Client: The target is the clathrin coat assembly protein ap19 from Vairimorpha: MINKLLVFTENKETRIVRTYADTYTDDEIKEIILLEKDSNIIGDIIFKKFDDIYFCLVVKNENELYALGLINTLVETLNYKFPNLTDINFVYQFKEIYDIIDSMFVGGYVIQ

The starting design is a 76-residue minibinder: MEEIEFKDNVFVFIDNKDDDEVTLDVYPEDNEEDDLESFFQKAKKYGAKIKPEEDEDYVEIKISKDDFEKLLKEAN

Predicted complex (target, then binder):
Amino acid sequence: MINKLLVFTENKETRIVRTYADTYTDDEIKEIILLEKDSNIIGDIIFKKFDDIYFCLVVKNENELYALGLINTLVETLNYKFPNLTDINFVYQFKEIYDIIDSMFVGGYVIQ
Amino acid sequence: MEEIEFKDNVFVFIDNKDDDEVTLDVYPEDNEEDDLESFFQKAKKYGAKIKPEEDEDYVEIKISKDDFEKLLKEAN
């Protein structure tokens, strides 16, 4: 189960947030991830950096490699829609990005 | 609700003014993409924090009052 999806910049600006269950706050996640940058897994926090943007899933009872795979799938989907994906896409086209995210996750469950 | 047009033909709504901070709302649908991109880069230059709002049609910009005055001078 996915409790939260968070996409944020290296300067701690939130770009995308979906909270499906009660868990860490945005600021708690950012602080944890930015202290342990060389990792992809910190407890239930699964994350990966693409350029200057962090993609994070907070999970419950999920395989960590599966969760990393979900992050890769999300980024690949976004790059297909927005070639050369940059921070500007999250600011200008955030509604389309939320639609893509909502096609992948409903209530914290992965949609086939 | 106060609307401002910047020199780059970008329309911005002032949502809140405190002693130290201004909150601006920008609707991407009301503006041209290239004009918005240029405006966001200017806003970031002056320390603005930019947050697309979940389940809304606008992007929130928070900026200090002093930096907002600098943004107005450059963009107007």

How does it sit on the target?

Consultant: The structures here are computed, as are the effects on binding, so nothing is a measurement. The binder's first helix lies against a helical patch of the target, with Glu33 and Leu36 on the target's Tyr92, Glu37 on Ile88 and Phe40 on Val91. The binder's loop residue Pro28 also meets Tyr92, and its Lys44 sits near a like charge, the target's Arg15.

Along the binder's fourth strand, Lys49 rests on the target's Glu13, Ile50 makes backbone hydrogen bonds to Glu13 and Arg15 while touching Val91, and Pro52 lies against Arg15 and Phe94. Further on, the binder's Glu54 and Asp55 form salt bridges with the target's Arg18, Asp57 pairs with Lys95, and Val59 contacts Val91 and Phe94.

Client: What does D57S do?

Consultant: It is expected to reduce affinity. The binder's Asp57, in the fifth strand, has a salt bridge to the target's Lys95 that neutral serine cannot make. That loss may matter here, but the mutant has no reliable docked position to confirm it. The starting sequence remains the working design.

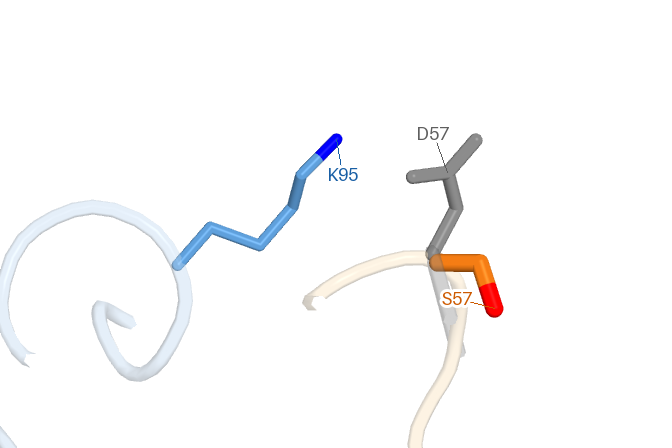
D57S near the target's Lys95, with the mutant overlaid on the earlier design's pose, the old side chain gray, the new one orange and target residues blue. Only one of the repeated predictions is pictured each time, with dashes for its possible hydrogen bonds; only those that persist from model to model count as bonds in the text.

Client: And E29K?

Consultant: This mutant is expected to have reduced affinity too, and is set aside. The binder's Glu29 is a loop residue that only grazes the target's Lys95. A lysine there could repel it, though that is a guess, as the mutant cannot be placed with confidence.

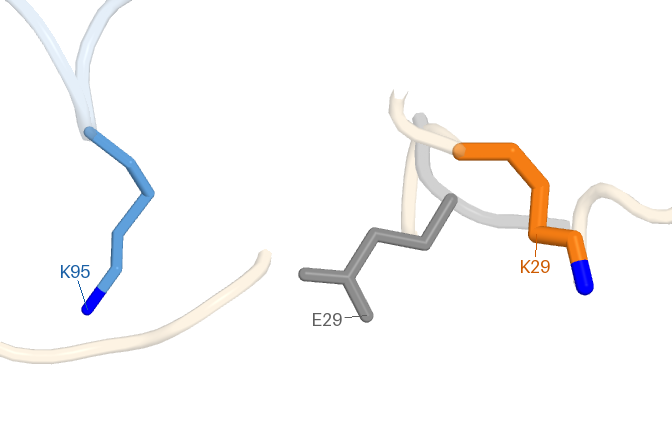
E29K beside the target's Lys95.

Client: What about Y58R?

Consultant: Y58R is expected to enhance affinity greatly, and it enters the working design. In the binder's fifth strand, tyrosine and arginine alike just brush the target's Phe94, so the residue's own contacts don't explain the gain.

The changes are elsewhere. The binder's Phe40 now reaches the target's Tyr92, Gln41 meets Ile88 and Pro52 meets Val91. Meanwhile Glu54 leaves Val17, Asp55 loses its salt bridge to Arg18, and Val59 leaves Phe94. The binder may be settling more closely onto the hydrophobic patch.

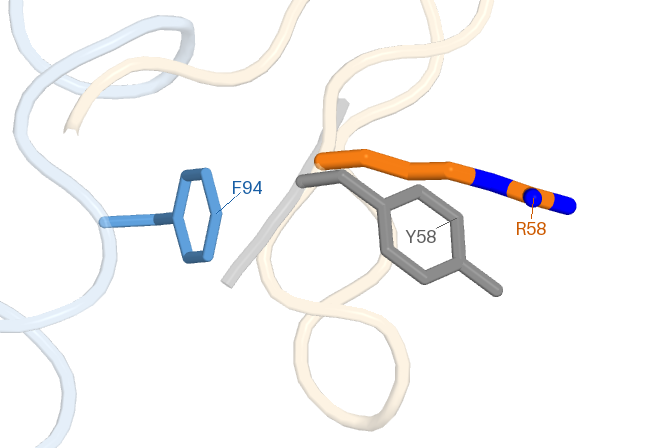
Y58R beside the target's Phe94.

Client: How does E33F compare with that design?

Consultant: It is expected to reduce affinity, so Glu33 stays. This glutamate in the binder's first helix lies on the target's Tyr92, near the like charge of Glu96. Phenylalanine removes that charge pairing and touches Ile88, Tyr92 and Gln93, and the binder's Pro28 also picks up Tyr92. However, the binder's Glu37 comes off Tyr92 and Gln41 comes off Ile88. The ring seems to gain its contacts at the expense of the rest of the helix.

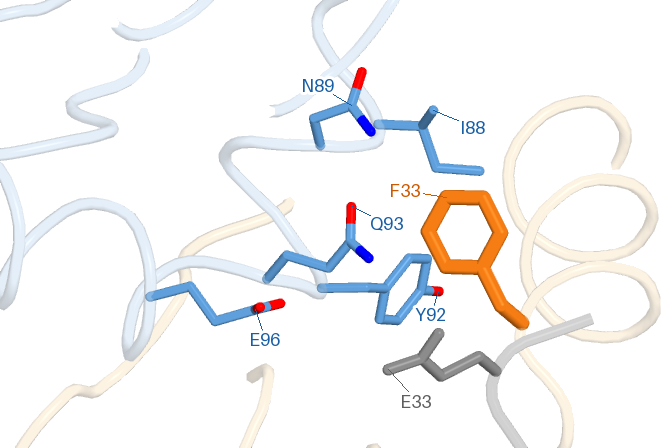
E33F with the target's Ile88, Asn89, Tyr92, Gln93 and Glu96.

Client: What happens with F40V?

Consultant: A large reduction in affinity is expected, and the working design keeps Phe40. Its ring extends from the binder's helix over the target's Val91 and Tyr92. The mutant has no dependable pose, but valine is probably too short to cover that surface, hydrophobic though it is.

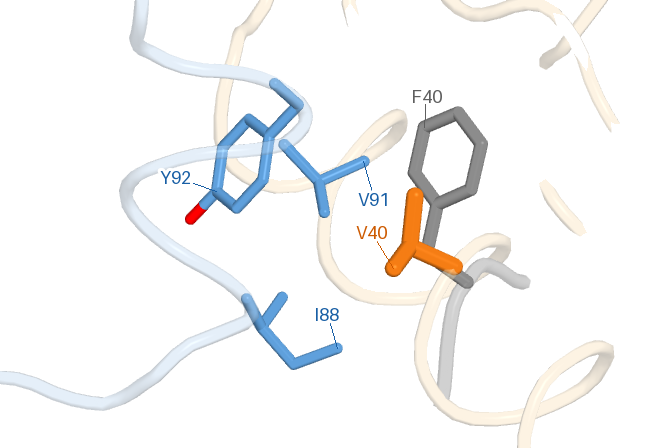
F40V overlaid on the earlier design's pose, with the target's Ile88, Val91 and Tyr92.

Client: And E37N, in the same helix?

Consultant: It is expected to reduce affinity sharply and is not kept. In the working design, the binder's Glu37 lies against the target's Tyr92. Asparagine is shorter and less suited to a helix, either of which could cost that contact. The mutant's placement is too uncertain to say.

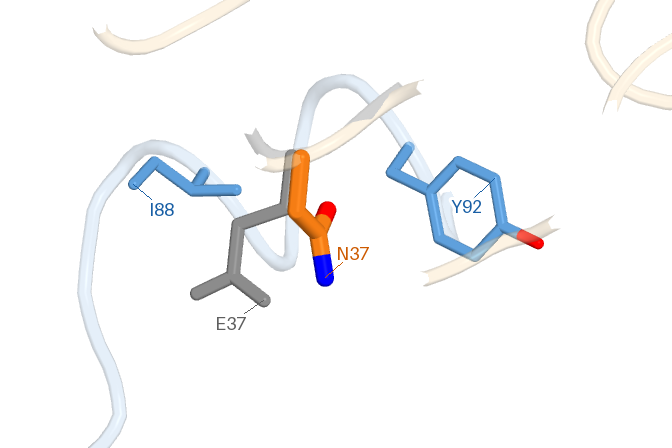
E37N with the target's Ile88 and Tyr92.

Client: What about E37K?

Consultant: Lysine is expected to enhance affinity, and it joins Arg58 in the working design. It rests on the target's Tyr92 as glutamate does. Elsewhere, the binder's Pro52 loses Val91, and its Glu54 comes near the like charge of the target's Asp102, neither of which explains a gain.

Taken together, the three residues suggest that position 37 needs a long, helix-friendly side chain. Lysine's positive charge may also suit an aromatic neighbour better than a negative one does.

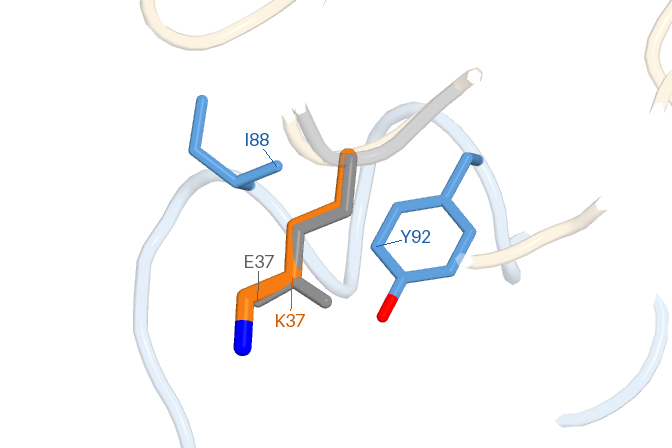
E37K with the target's Ile88 and Tyr92.

Client: How does D57S fare in this background?

Consultant: It is expected to reduce affinity, and Asp57 stays. The binder's aspartate both leans on the target's Lys95 and forms a salt bridge with it, while serine offers only a hydrogen bond to that lysine. The exchange may account for the loss in this setting.

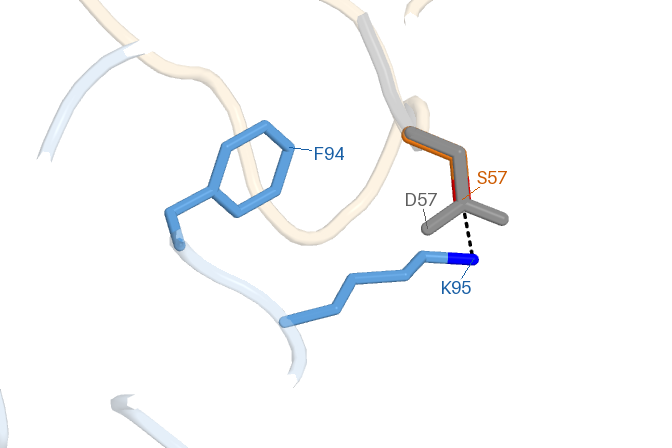
D57S with the target's Phe94 and Lys95.

Client: And E53G?

Consultant: The expected result is greatly reduced affinity, so the edit is dropped. The binder's Glu53, in the fourth strand, hardly touches the target's Phe94, and the mutant yields no trustworthy pose. Contacts don't explain this, but glycine's flexibility may loosen the strand between Pro52 and Glu54, which both meet the target.

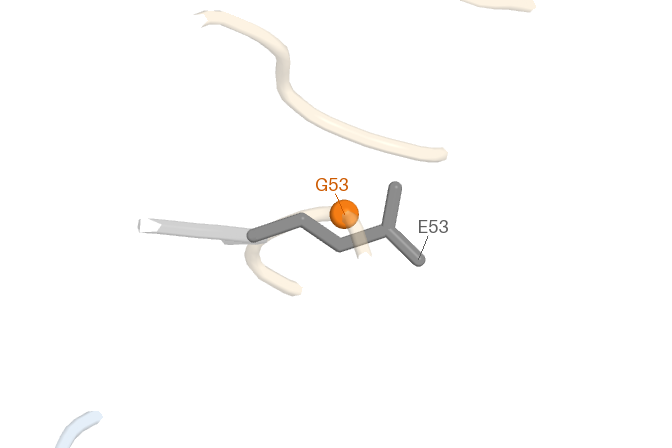
E53G overlaid on the earlier design's pose, with no target residue near enough to draw.

Client: What does D57G do?

Consultant: It is expected to leave affinity about the same, and the working design is unchanged. Glycine gives up all of the binder's Asp57 contact with the target's Lys95 and only skims Phe94. The binder's Glu54 also moves away from the target's Asp102, which may compensate. So the salt bridge is dispensable, and its loss cannot fully explain the serine results.

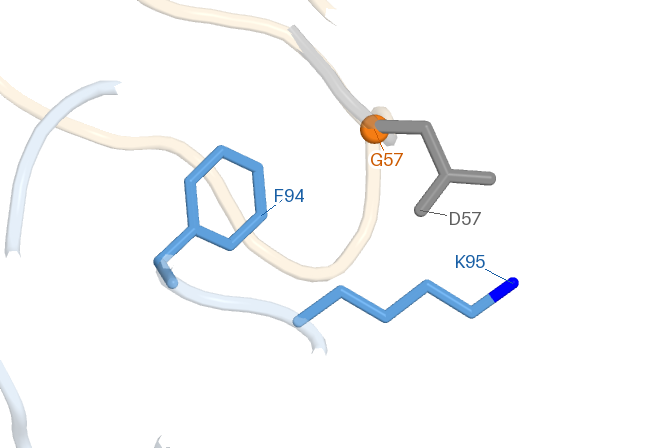
D57G with the target's Phe94 and Lys95.

Client: What about I50V?

Consultant: I50V is expected to reduce affinity by a wide margin and is not carried forward. The binder's Ile50 hydrogen-bonds through its backbone to the target's Glu13 and Arg15, and its side chain meets Val91. Valine has the same backbone groups but one carbon less, so it may fill the space too poorly to hold the strand in place. No reliable pose is available to show this.

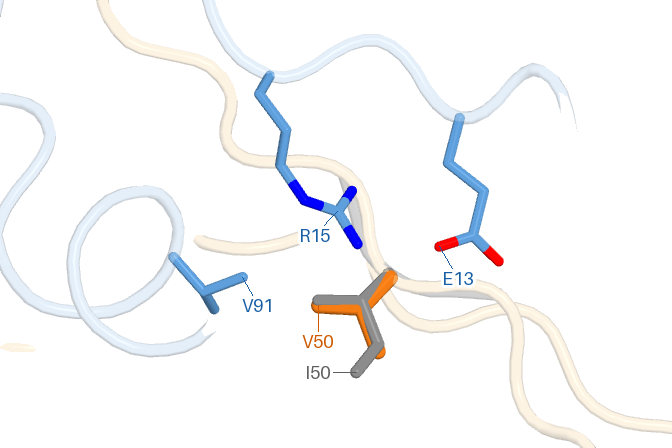
I50V with the target's Glu13, Arg15 and Val91.

Client: And P52G?

Consultant: Here too affinity is expected to be much reduced, so Pro52 stays. Its ring sits against the target's Arg15 and Phe94 and restrains the binder's backbone. Glycine supplies neither the surface nor the stiffness, which is a plausible reason, although the mutant's position is unresolved.

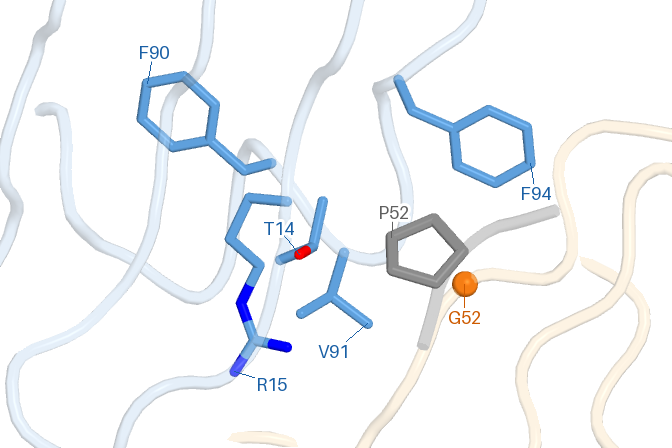
P52G with the target's Thr14, Arg15, Phe90, Val91 and Phe94.

Client: How about I50F?

Consultant: Phenylalanine is expected to enhance affinity, and the working design takes it on. The backbone bonds to the target's Glu13 and Arg15 persist, as does the contact with Val91. The binder's Pro52 regains Val91, while its Glu54 leaves both Phe94 and the like-charged Asp102. With valine worse than isoleucine and phenylalanine better, this site appears to reward hydrophobic bulk.

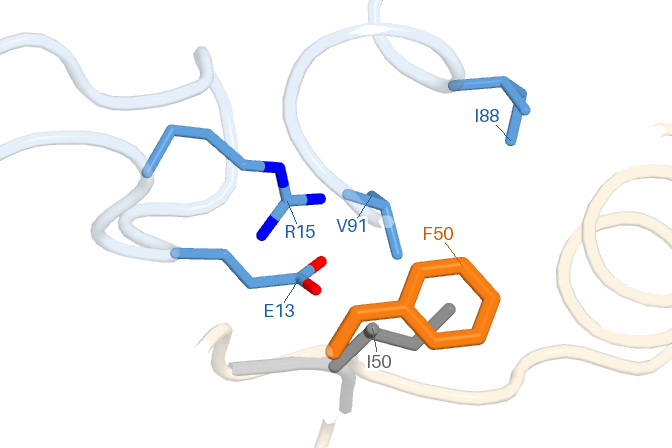
I50F with the target's Glu13, Arg15, Ile88 and Val91.

Client: What does K49S do next door?

Consultant: Little change in affinity is expected, and Lys49 stays. Serine rests on the target's Glu13 just as lysine does, so this strand position seems not to need a positive charge. The binder's Asp57 also loses its hold on the target's Lys95, at no evident cost.

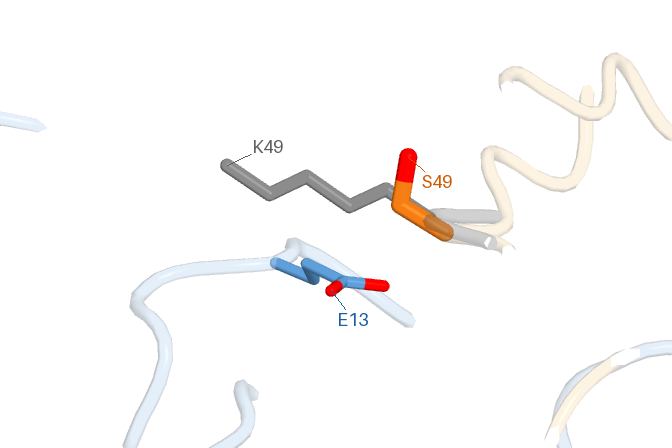
K49S beside the target's Glu13.

Client: And D57S, now that Phe50 is present?

Consultant: This time it is expected to leave affinity essentially unchanged, and it is not adopted. The binder's Asp57 contact and salt bridge with the target's Lys95 give way to a faint serine contact with Phe94. The effect of this edit depends on its background, perhaps because better packing elsewhere makes the position less important.

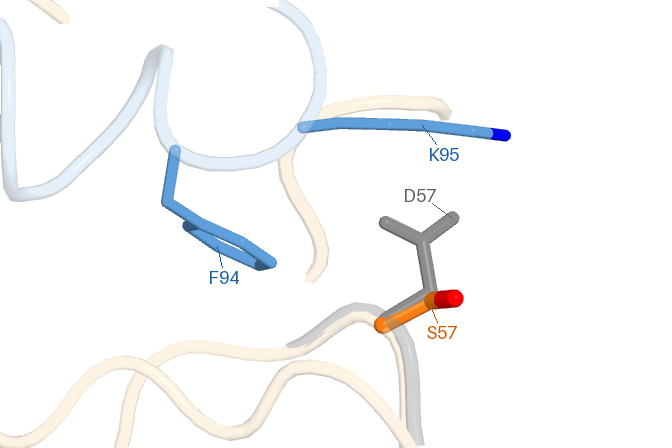
D57S in the Phe50 background, with the target's Phe94 and Lys95.

Client: What about D8G?

Consultant: Affinity is expected to stay about level, and the working design keeps Asp8. This binder loop makes no lasting contact with the target, with either aspartate or glycine.

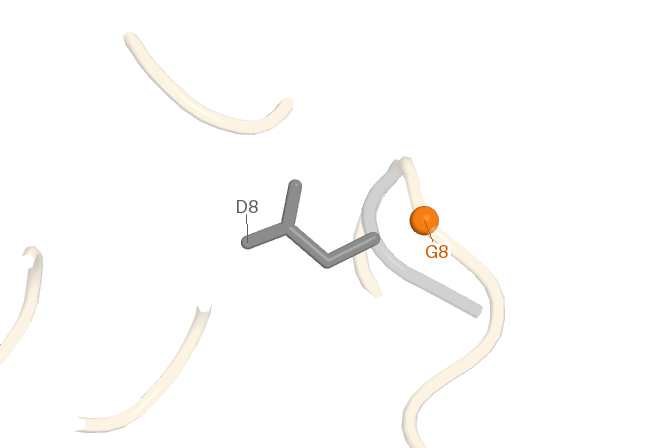
D8G, with no target residue close enough to draw.

Client: Which design is best overall?

Consultant: The one carrying E37K/I50F/Y58R: MEEIEFKDNVFVFIDNKDDDEVTLDVYPEDNEEDDLKSFFQKAKKYGAKFKPEEDEDRVEIKISKDDFEKLLKEAN

Together these edits are expected to enhance affinity greatly over the start, and the predicted interface is confident. The binder's Phe40 now spans the target's Ile88, Val91 and Tyr92. Its Lys44, though unedited, touches Ile88 and forms salt bridges with the target's Asp52 and Asp87.

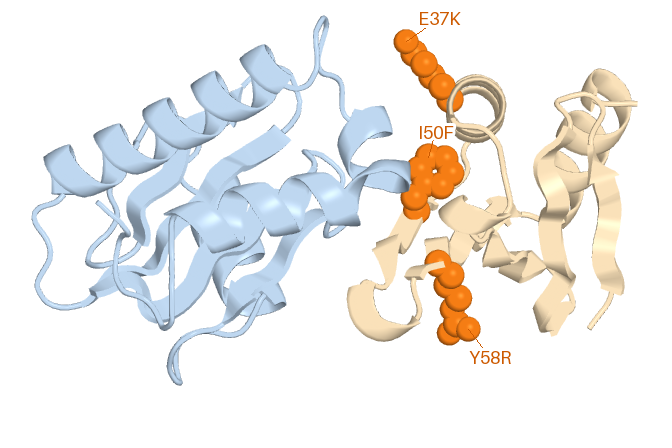
The final complex, with the target pale blue, the binder pale orange and the side chains that differ from the start as orange spheres.

Client: So what does this target want from a binder?

Consultant: The predictions favor covering the target's Ile88, Val91, Tyr92 and Phe94 while hydrogen-bonding a strand's backbone to its Glu13 and Arg15. On the binder, that means large hydrophobic side chains at 40 and 50, proline at 52, and a long residue at 37, with lysine the best tried. Arginine is strongly favored over tyrosine at 58, apparently for indirect reasons.

Salt bridges from the binder's Lys44, Glu54 and Asp57 border this core. Only the one at 57 is probed directly, and it looks optional in the final design. Positions 8 and 49 tolerate the smaller residues tried.

The predictions disfavor shortening the side chains at 37, 40 or 50, putting glycine at 52 or 53, and placing phenylalanine at 33 or lysine at 29.